User: The target is a DUF3343 domain-containing protein from Bacillota.
Target sequence: MDTPAQPYLVITFPSTHAALKFDSAFKEKGAAKLVPVPREISSSCGLAARLPDQDATKLVASLAALDVEYEEIYRLVPGAKPRCLAPSPGR
Starting minibinder: SEEERRRFDRLMRRARREIRRLADEYDDEEDDARFFIALFRYFLYMVPEGEGENVRERLEYLLEDYPEDFRREFLELFEEFIREFMR

A model of the two together, with the target as the first chain:
Amino acid sequence: MDTPAQPYLVITFPSTHAALKFDSAFKEKGAAKLVPVPREISSSCGLAARLPDQDATKLVASLAALDVEYEEIYRLVPGAKPRCLAPSPGR
Amino acid sequence: SEEERRRFDRLMRRARREIRRLADEYDDEEDDARFFIALFRYFLYMVPEGEGENVRERLEYLLEDYPEDFRREFLELFEEFIREFMR
């Protein structure tokens, strides 16, 4: 549990179009990258984005500001179950 | 058109098979095959829309972490299907 494994975030998208819009909008080198959806996560399309661990609320706000649709945001820690941080609005 | 949709669907059924074969040759991960298929389908649709000039560069970027031989074979496959679809 207290291993030095680095947590990270994965964003899933409702469509390939949404994923590629994310890629274009978040073009900072090393900050985000499109990857295959991890096997532990269910998604509507086969593209996901991997980002460094960060505040999910701030990330959701950034996605909304860029008019980028997303499906869910998960936090992954190697060796643990994915934790869903941001389902659609409905707090 | 309806005829173009049927042709596209037929091509994609063949492309899915070829992409799975290529992915198996370099990696047995089924999730990777879904990724490659999604990219292939999207960009195959985009080229007839007149946005094909940057497709090679975008695909090379999206595939940069994969072996060079895989990237070359994937792009060759894509170009083959584009030529067939555009006929």
All structures and binding effects here are predicted from computer models, not measured.

Does Y61→W + L62→M reduce binding to the target?

Model: Yes, it is predicted to reduce it. In the binder's third helix, Y61 grazes target D23 and L62 rests against target L34. The mutant has no reliable placement, so neither swap can be singled out, and the starting sequence remains the working design.

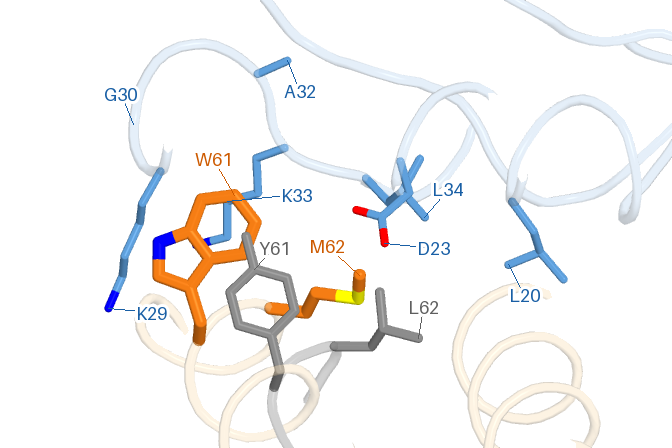
Y61→W + L62→M near target D23 and L34, with old side chains gray, new ones orange and target residues blue. The close-ups each come from a single predicted structure, whose polar contacts are dashed; the text counts only contacts that most of the models share.

User: Would D31→S + Y42→H disrupt binding?

Model: No, it enhances predicted binding, and both second-helix swaps are kept. Serine gives up D31's packing and backbone hydrogen bond with target R39. Histidine keeps Y42's contacts with target T16 and L20 but loses H17, while binder R34 now meets target G46. Smaller side chains may let the helix settle differently, though the contacts don't clearly explain the gain.

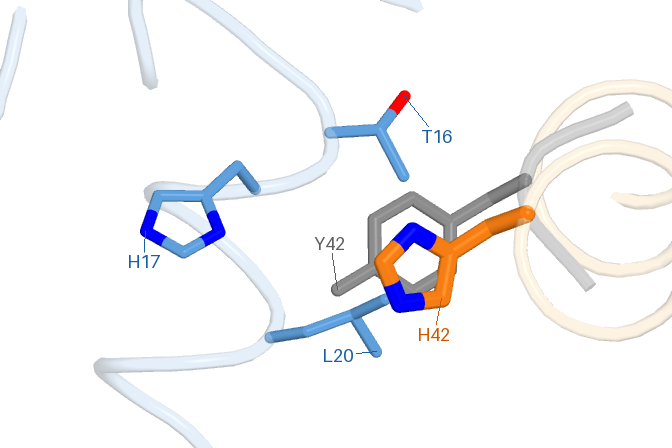
Y42→H beside target T16, H17 and L20.

User: Would you expect F43→I to help the binder engage the target?

Model: No, it should greatly hinder engagement. F43, in the second helix, lies against target L20, and with isoleucine the binder finds no convincing position. Both are hydrophobic, so the ring's reach or flat shape probably matters.

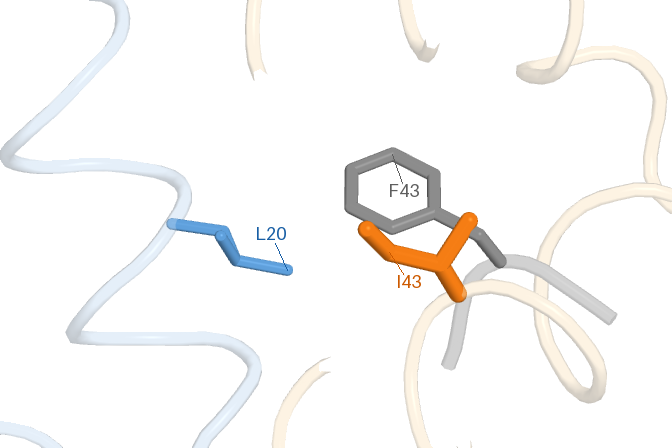
F43→I next to target L20.

User: Is R58→L likely to hurt the interaction?

Model: Yes, it likely hurts badly. R58 hydrogen-bonds from the third helix to target S24. Leucine is shorter and its side chain cannot make that bond, which may be why the modelled complex becomes uncertain.

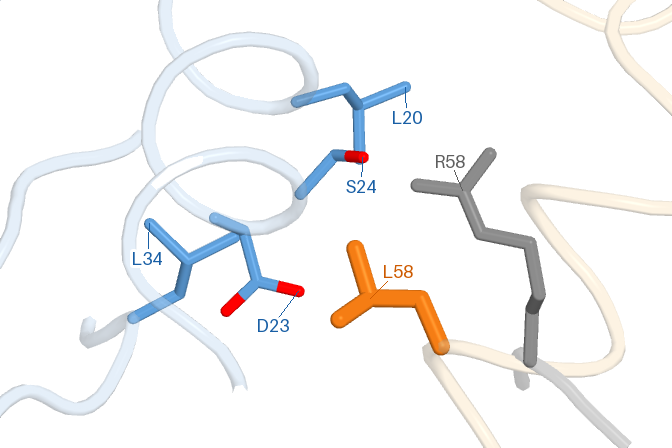
R58→L among target L20, D23, S24 and L34.

User: What happens to binding in the D32→N + F43→M + R58→H mutant?

Model: It likely goes down. The original residues touch target P36, L20 and S24, respectively, and no dependable arrangement emerges without them. The drop is milder than with F43→I or R58→L, but the swaps' individual effects can't be separated.

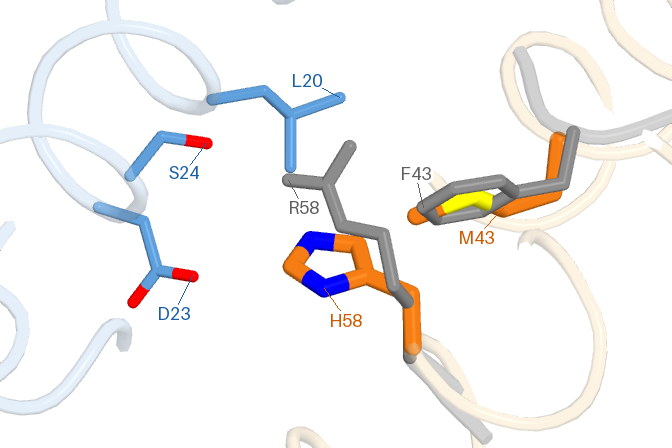
F43→M + R58→H laid onto the working design's pose, near target L20, D23 and S24.

User: What's the verdict on R34→Y + L62→M?

Model: Unfavourable, with weaker predicted binding. Binder R34 leans on the target's loop at G46, and L62 on its strand at L34. The mutant's docking is unresolved. L62→M has now appeared in two weaker mutants, but never alone, so its role is uncertain.

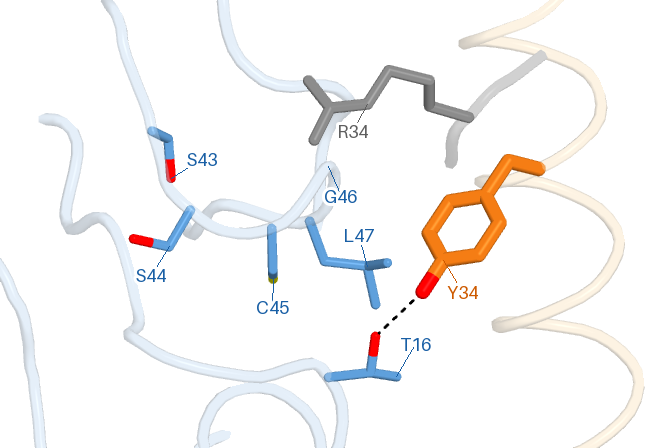
R34→Y by the target's S43 to L47 stretch.

User: Does D32→H reduce binding?

Model: No, it increases it in the model, and H32 joins the working design. This second-helix position touches target P36 before and after. Aromatic rings often stack well against proline, so histidine plausibly suits that nonpolar surface better than a carboxylate does.

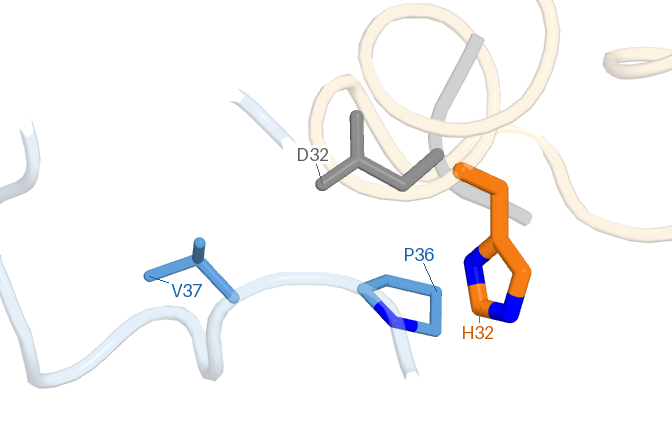
D32→H beside target P36 and V37.

User: Would L39→I + L62→V + E64→V disrupt binding?

Model: Yes, predicted binding is severely disrupted, with no clear binding position. The leucines cover target L47 and L34, and E64, in a binder loop, forms a salt bridge with target K33. Branching nearer the backbone could spoil the packing, and valine cannot pair with lysine's charge.

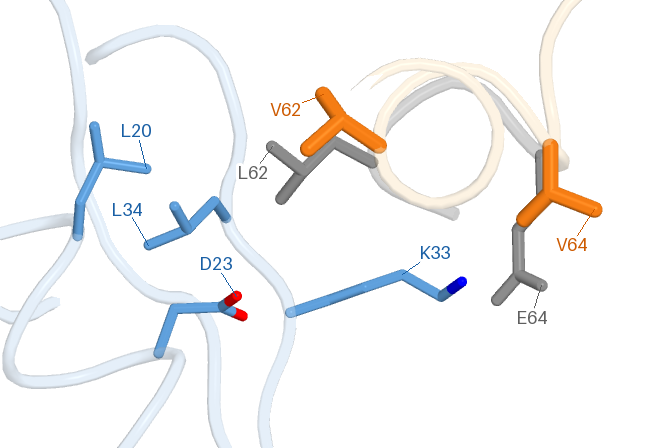
L62→V + E64→V overlaid on the working design's pose, near target K33 and L34.

User: Would you expect F43→H + L62→G to help engagement?

Model: No, it should hinder it sharply, and the model can't place the binder with confidence. Histidine offers target L20 a more polar ring, while glycine removes the side chain against target L34 and may loosen the helix. Either could weaken the hydrophobic contact.

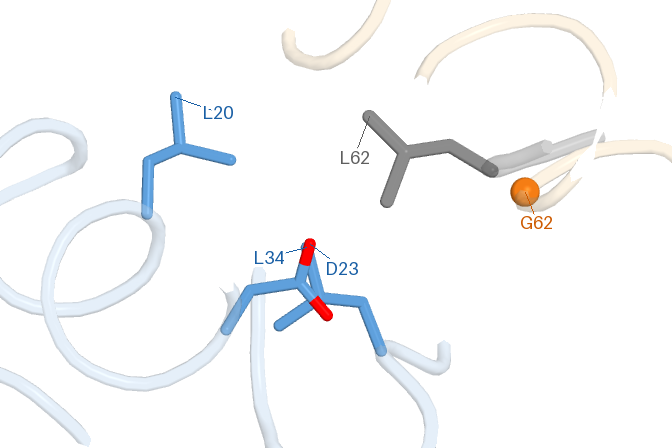
L62→G near target L20, D23 and L34.

User: Is R34→S + A38→E + D65→W likely to hurt the interaction?

Model: Yes, likely a great deal. Binder R34 contacts target G46, A38 brushes target T16 and L47, and the loop residue D65 makes a salt bridge with target K33. No trustworthy complex emerges. Lost reach at 34, crowding at 38 and lost charge at 65 are all possible causes.

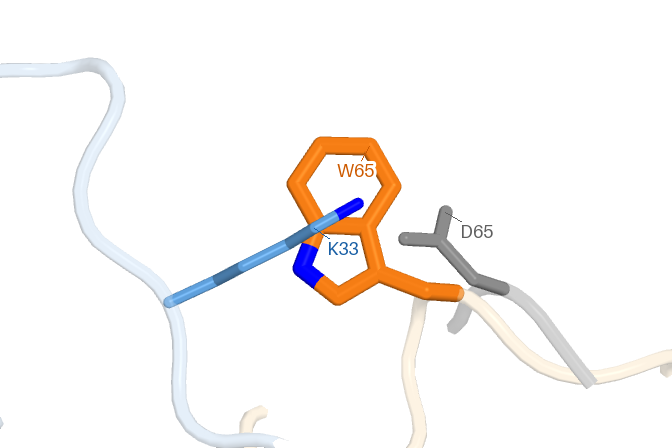
D65→W beside target K33.

User: What happens with R34→K + L39→Q + D65→E?

Model: Binding likely falls steeply, and the binder's position is undetermined. The swaps facing target G46 and K33 preserve charge, whereas glutamine puts a polar amide against target L47. That makes L39→Q a chemical suspect, though it isn't isolated.

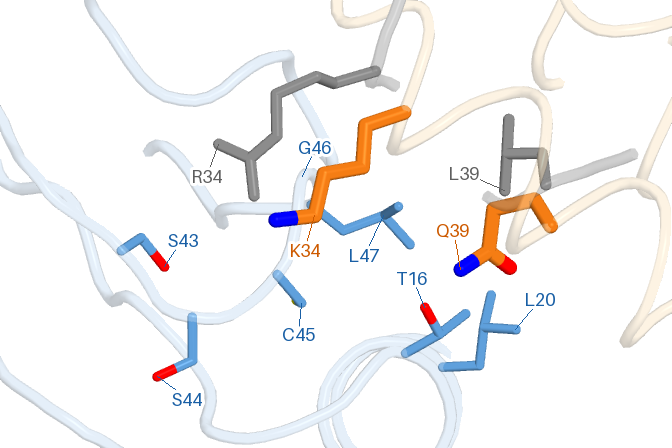
R34→K + L39→Q superimposed on the working design's pose, near target G46 and L47.

User: What's the verdict on E64→Q?

Model: Neutral: predicted binding is about the same, and the working design keeps E64. Glutamine loses the salt bridge to target K33 and makes no lasting contact instead. The bridge seems dispensable, perhaps because neighbouring D65 also pairs with that lysine.

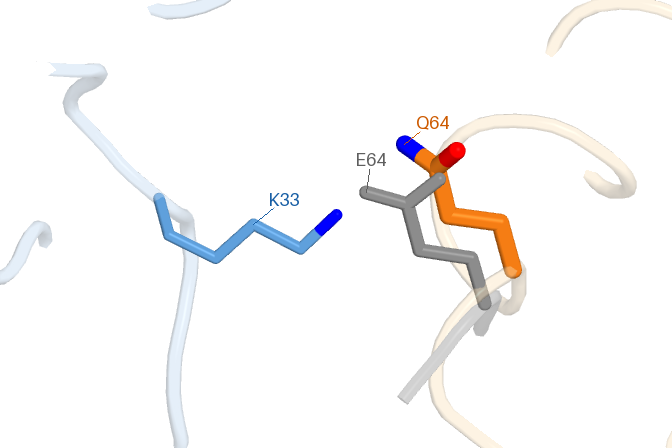
E64→Q beside target K33.

User: Does Y66→F reduce binding?

Model: Yes, the prediction is that it does. Y66, in a binder loop, only skims target P36, and phenylalanine has no persistent target contact. So faint a touch hardly explains the loss; the hydroxyl might instead support the binder's own shape.

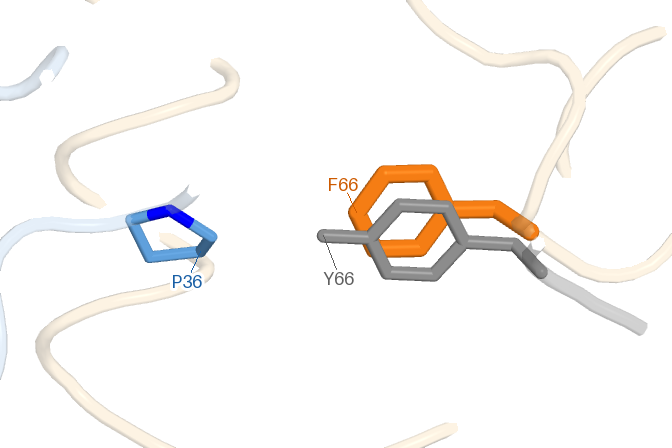
Y66→F near target P36.

User: Would H32→L + L62→E + E64→Y disrupt binding?

Model: Yes, heavily, according to the model, which settles on no firm arrangement. The mutant removes the ring at target P36, puts a charge where leucine met target L34, and drops a salt bridge to target K33. Since E64→Q is tolerated, losing that bridge is probably not the whole cause.

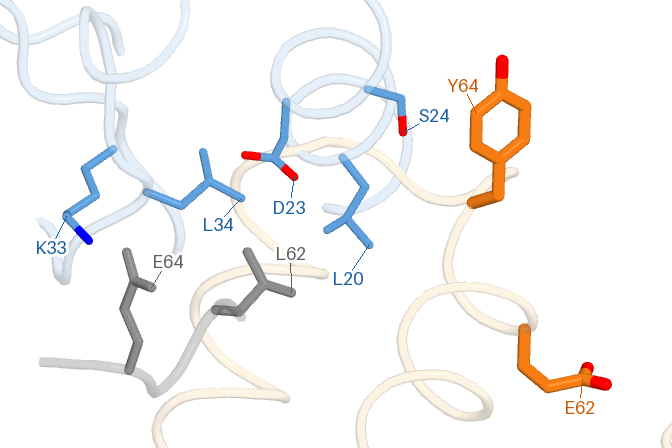
L62→E + E64→Y mapped onto the working design's pose, near target K33 and L34.

User: Would you expect F35→Y to help engagement?

Model: No, it should hinder it substantially. Either ring reaches from the second helix to target L34, V35, P36 and L47, but with tyrosine, binder L62 loses its contact with target L34. The added hydroxyl may be hard to accommodate in this hydrophobic patch, nudging the partners out of register.

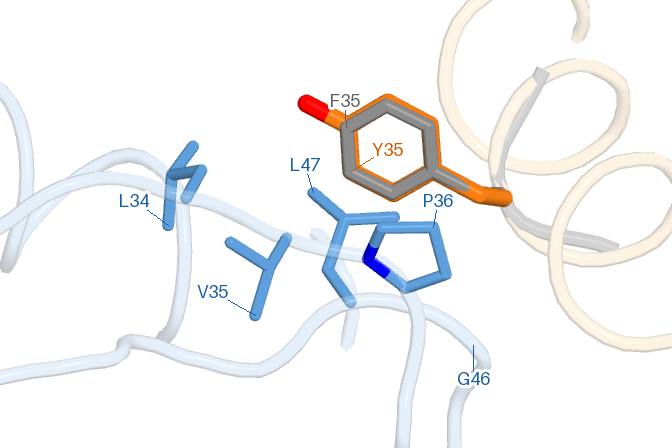
F35→Y among target L34, V35, P36 and L47.

User: Is D24→A + A38→D + N54→G likely to hurt the interaction?

Model: No, it should actually help a great deal, and all three enter the working design. Where A38 barely reached target T16 and L47, aspartate sits against L47 and hydrogen-bonds to the backbone of target G46. Binder S31 also gains a bond to the backbone of target V37.

Positions 24, in the first helix, and 54, in a loop, make no steady target contact before or after. D38 is the most direct explanation, but the other swaps could contribute through the binder's fold.

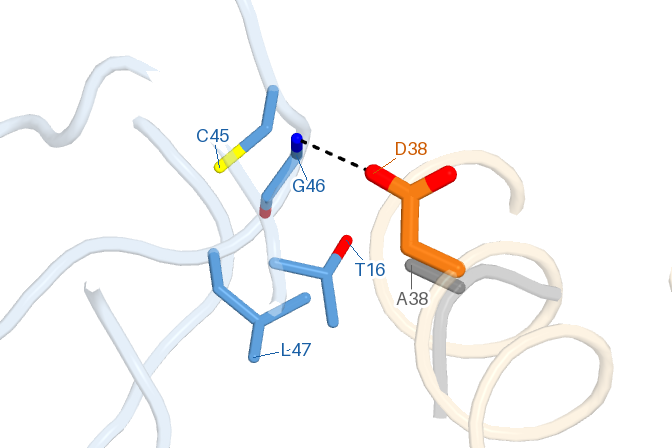
A38→D beside target T16, C45, G46 and L47.

User: What happens to binding in the S31→N + R58→Y + Y61→K mutant?

Model: It likely drops sharply. N31 preserves the bond to target V37's backbone. R58, however, now has a salt bridge with target D23 and hydrogen bonds to target S24 and the backbone of L20; tyrosine only packs against L20 and hydrogen-bonds to D23. K61 loses Y61's light touch on D23, and binder E64 parts from target K33. Losing arginine's network is a plausible cause, though not an isolated one.

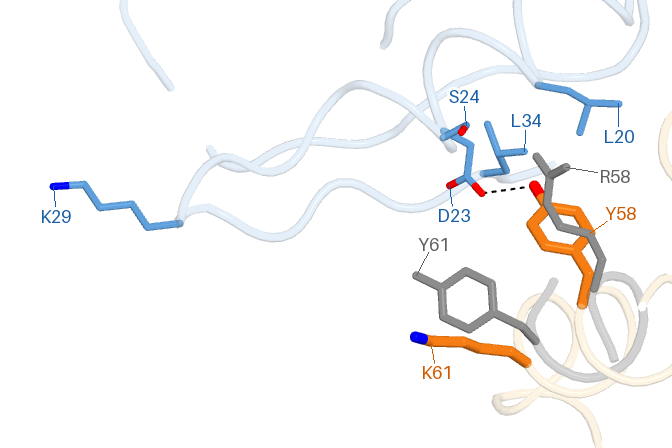
R58→Y + Y61→K near target L20, D23 and S24.

User: Which design comes out best, and what does this target want?

Model: The best carries D24→A + D31→S + D32→H + A38→D + Y42→H + N54→G. It has a confidently modelled interface and is predicted to bind far better than the start.

Final sequence: SEEERRRFDRLMRRARREIRRLAAEYDDEESHARFFIDLFRHFLYMVPEGEGEGVRERLEYLLEDYPEDFRREFLELFEEFIREFMR

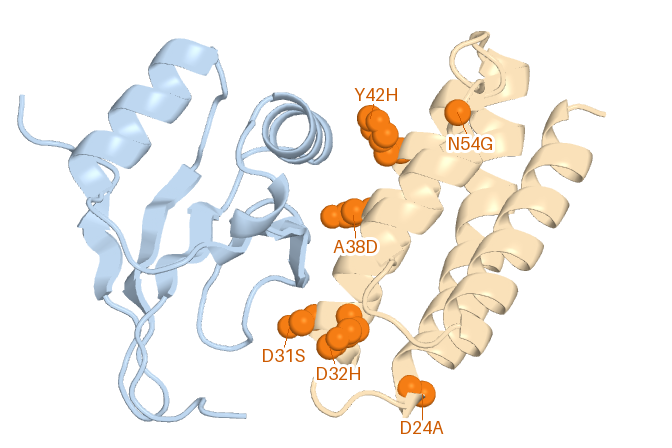
The final complex, with the target pale blue, the binder pale orange and side chains that differ from the start as orange spheres.

The predictions favor a hydrophobic centre: binder F35 against target L34, V35, P36 and L47, binder L39 on L47, and binder F43 and L62 on target L20, which is L62's partner in the final model. Histidines at 32 and 42 flank it, one on target P36 and the other on T16 and L20.

Around that centre, they favor polar side chains that bond to the target's loop backbone: S31 to V37, R34 to S43 and C45, and D38 to G46. Charges complete the rim, with R58 at target D23 and S24, D28 at target R39, and D65 and the more dispensable E64 at target K33.

The clearest things to avoid are a hydroxyl added to F35, isoleucine at 43, leucine at 58 and removing Y66's hydroxyl. Replacing L39 or L62 also looks unfavourable, though that evidence comes only from combined swaps.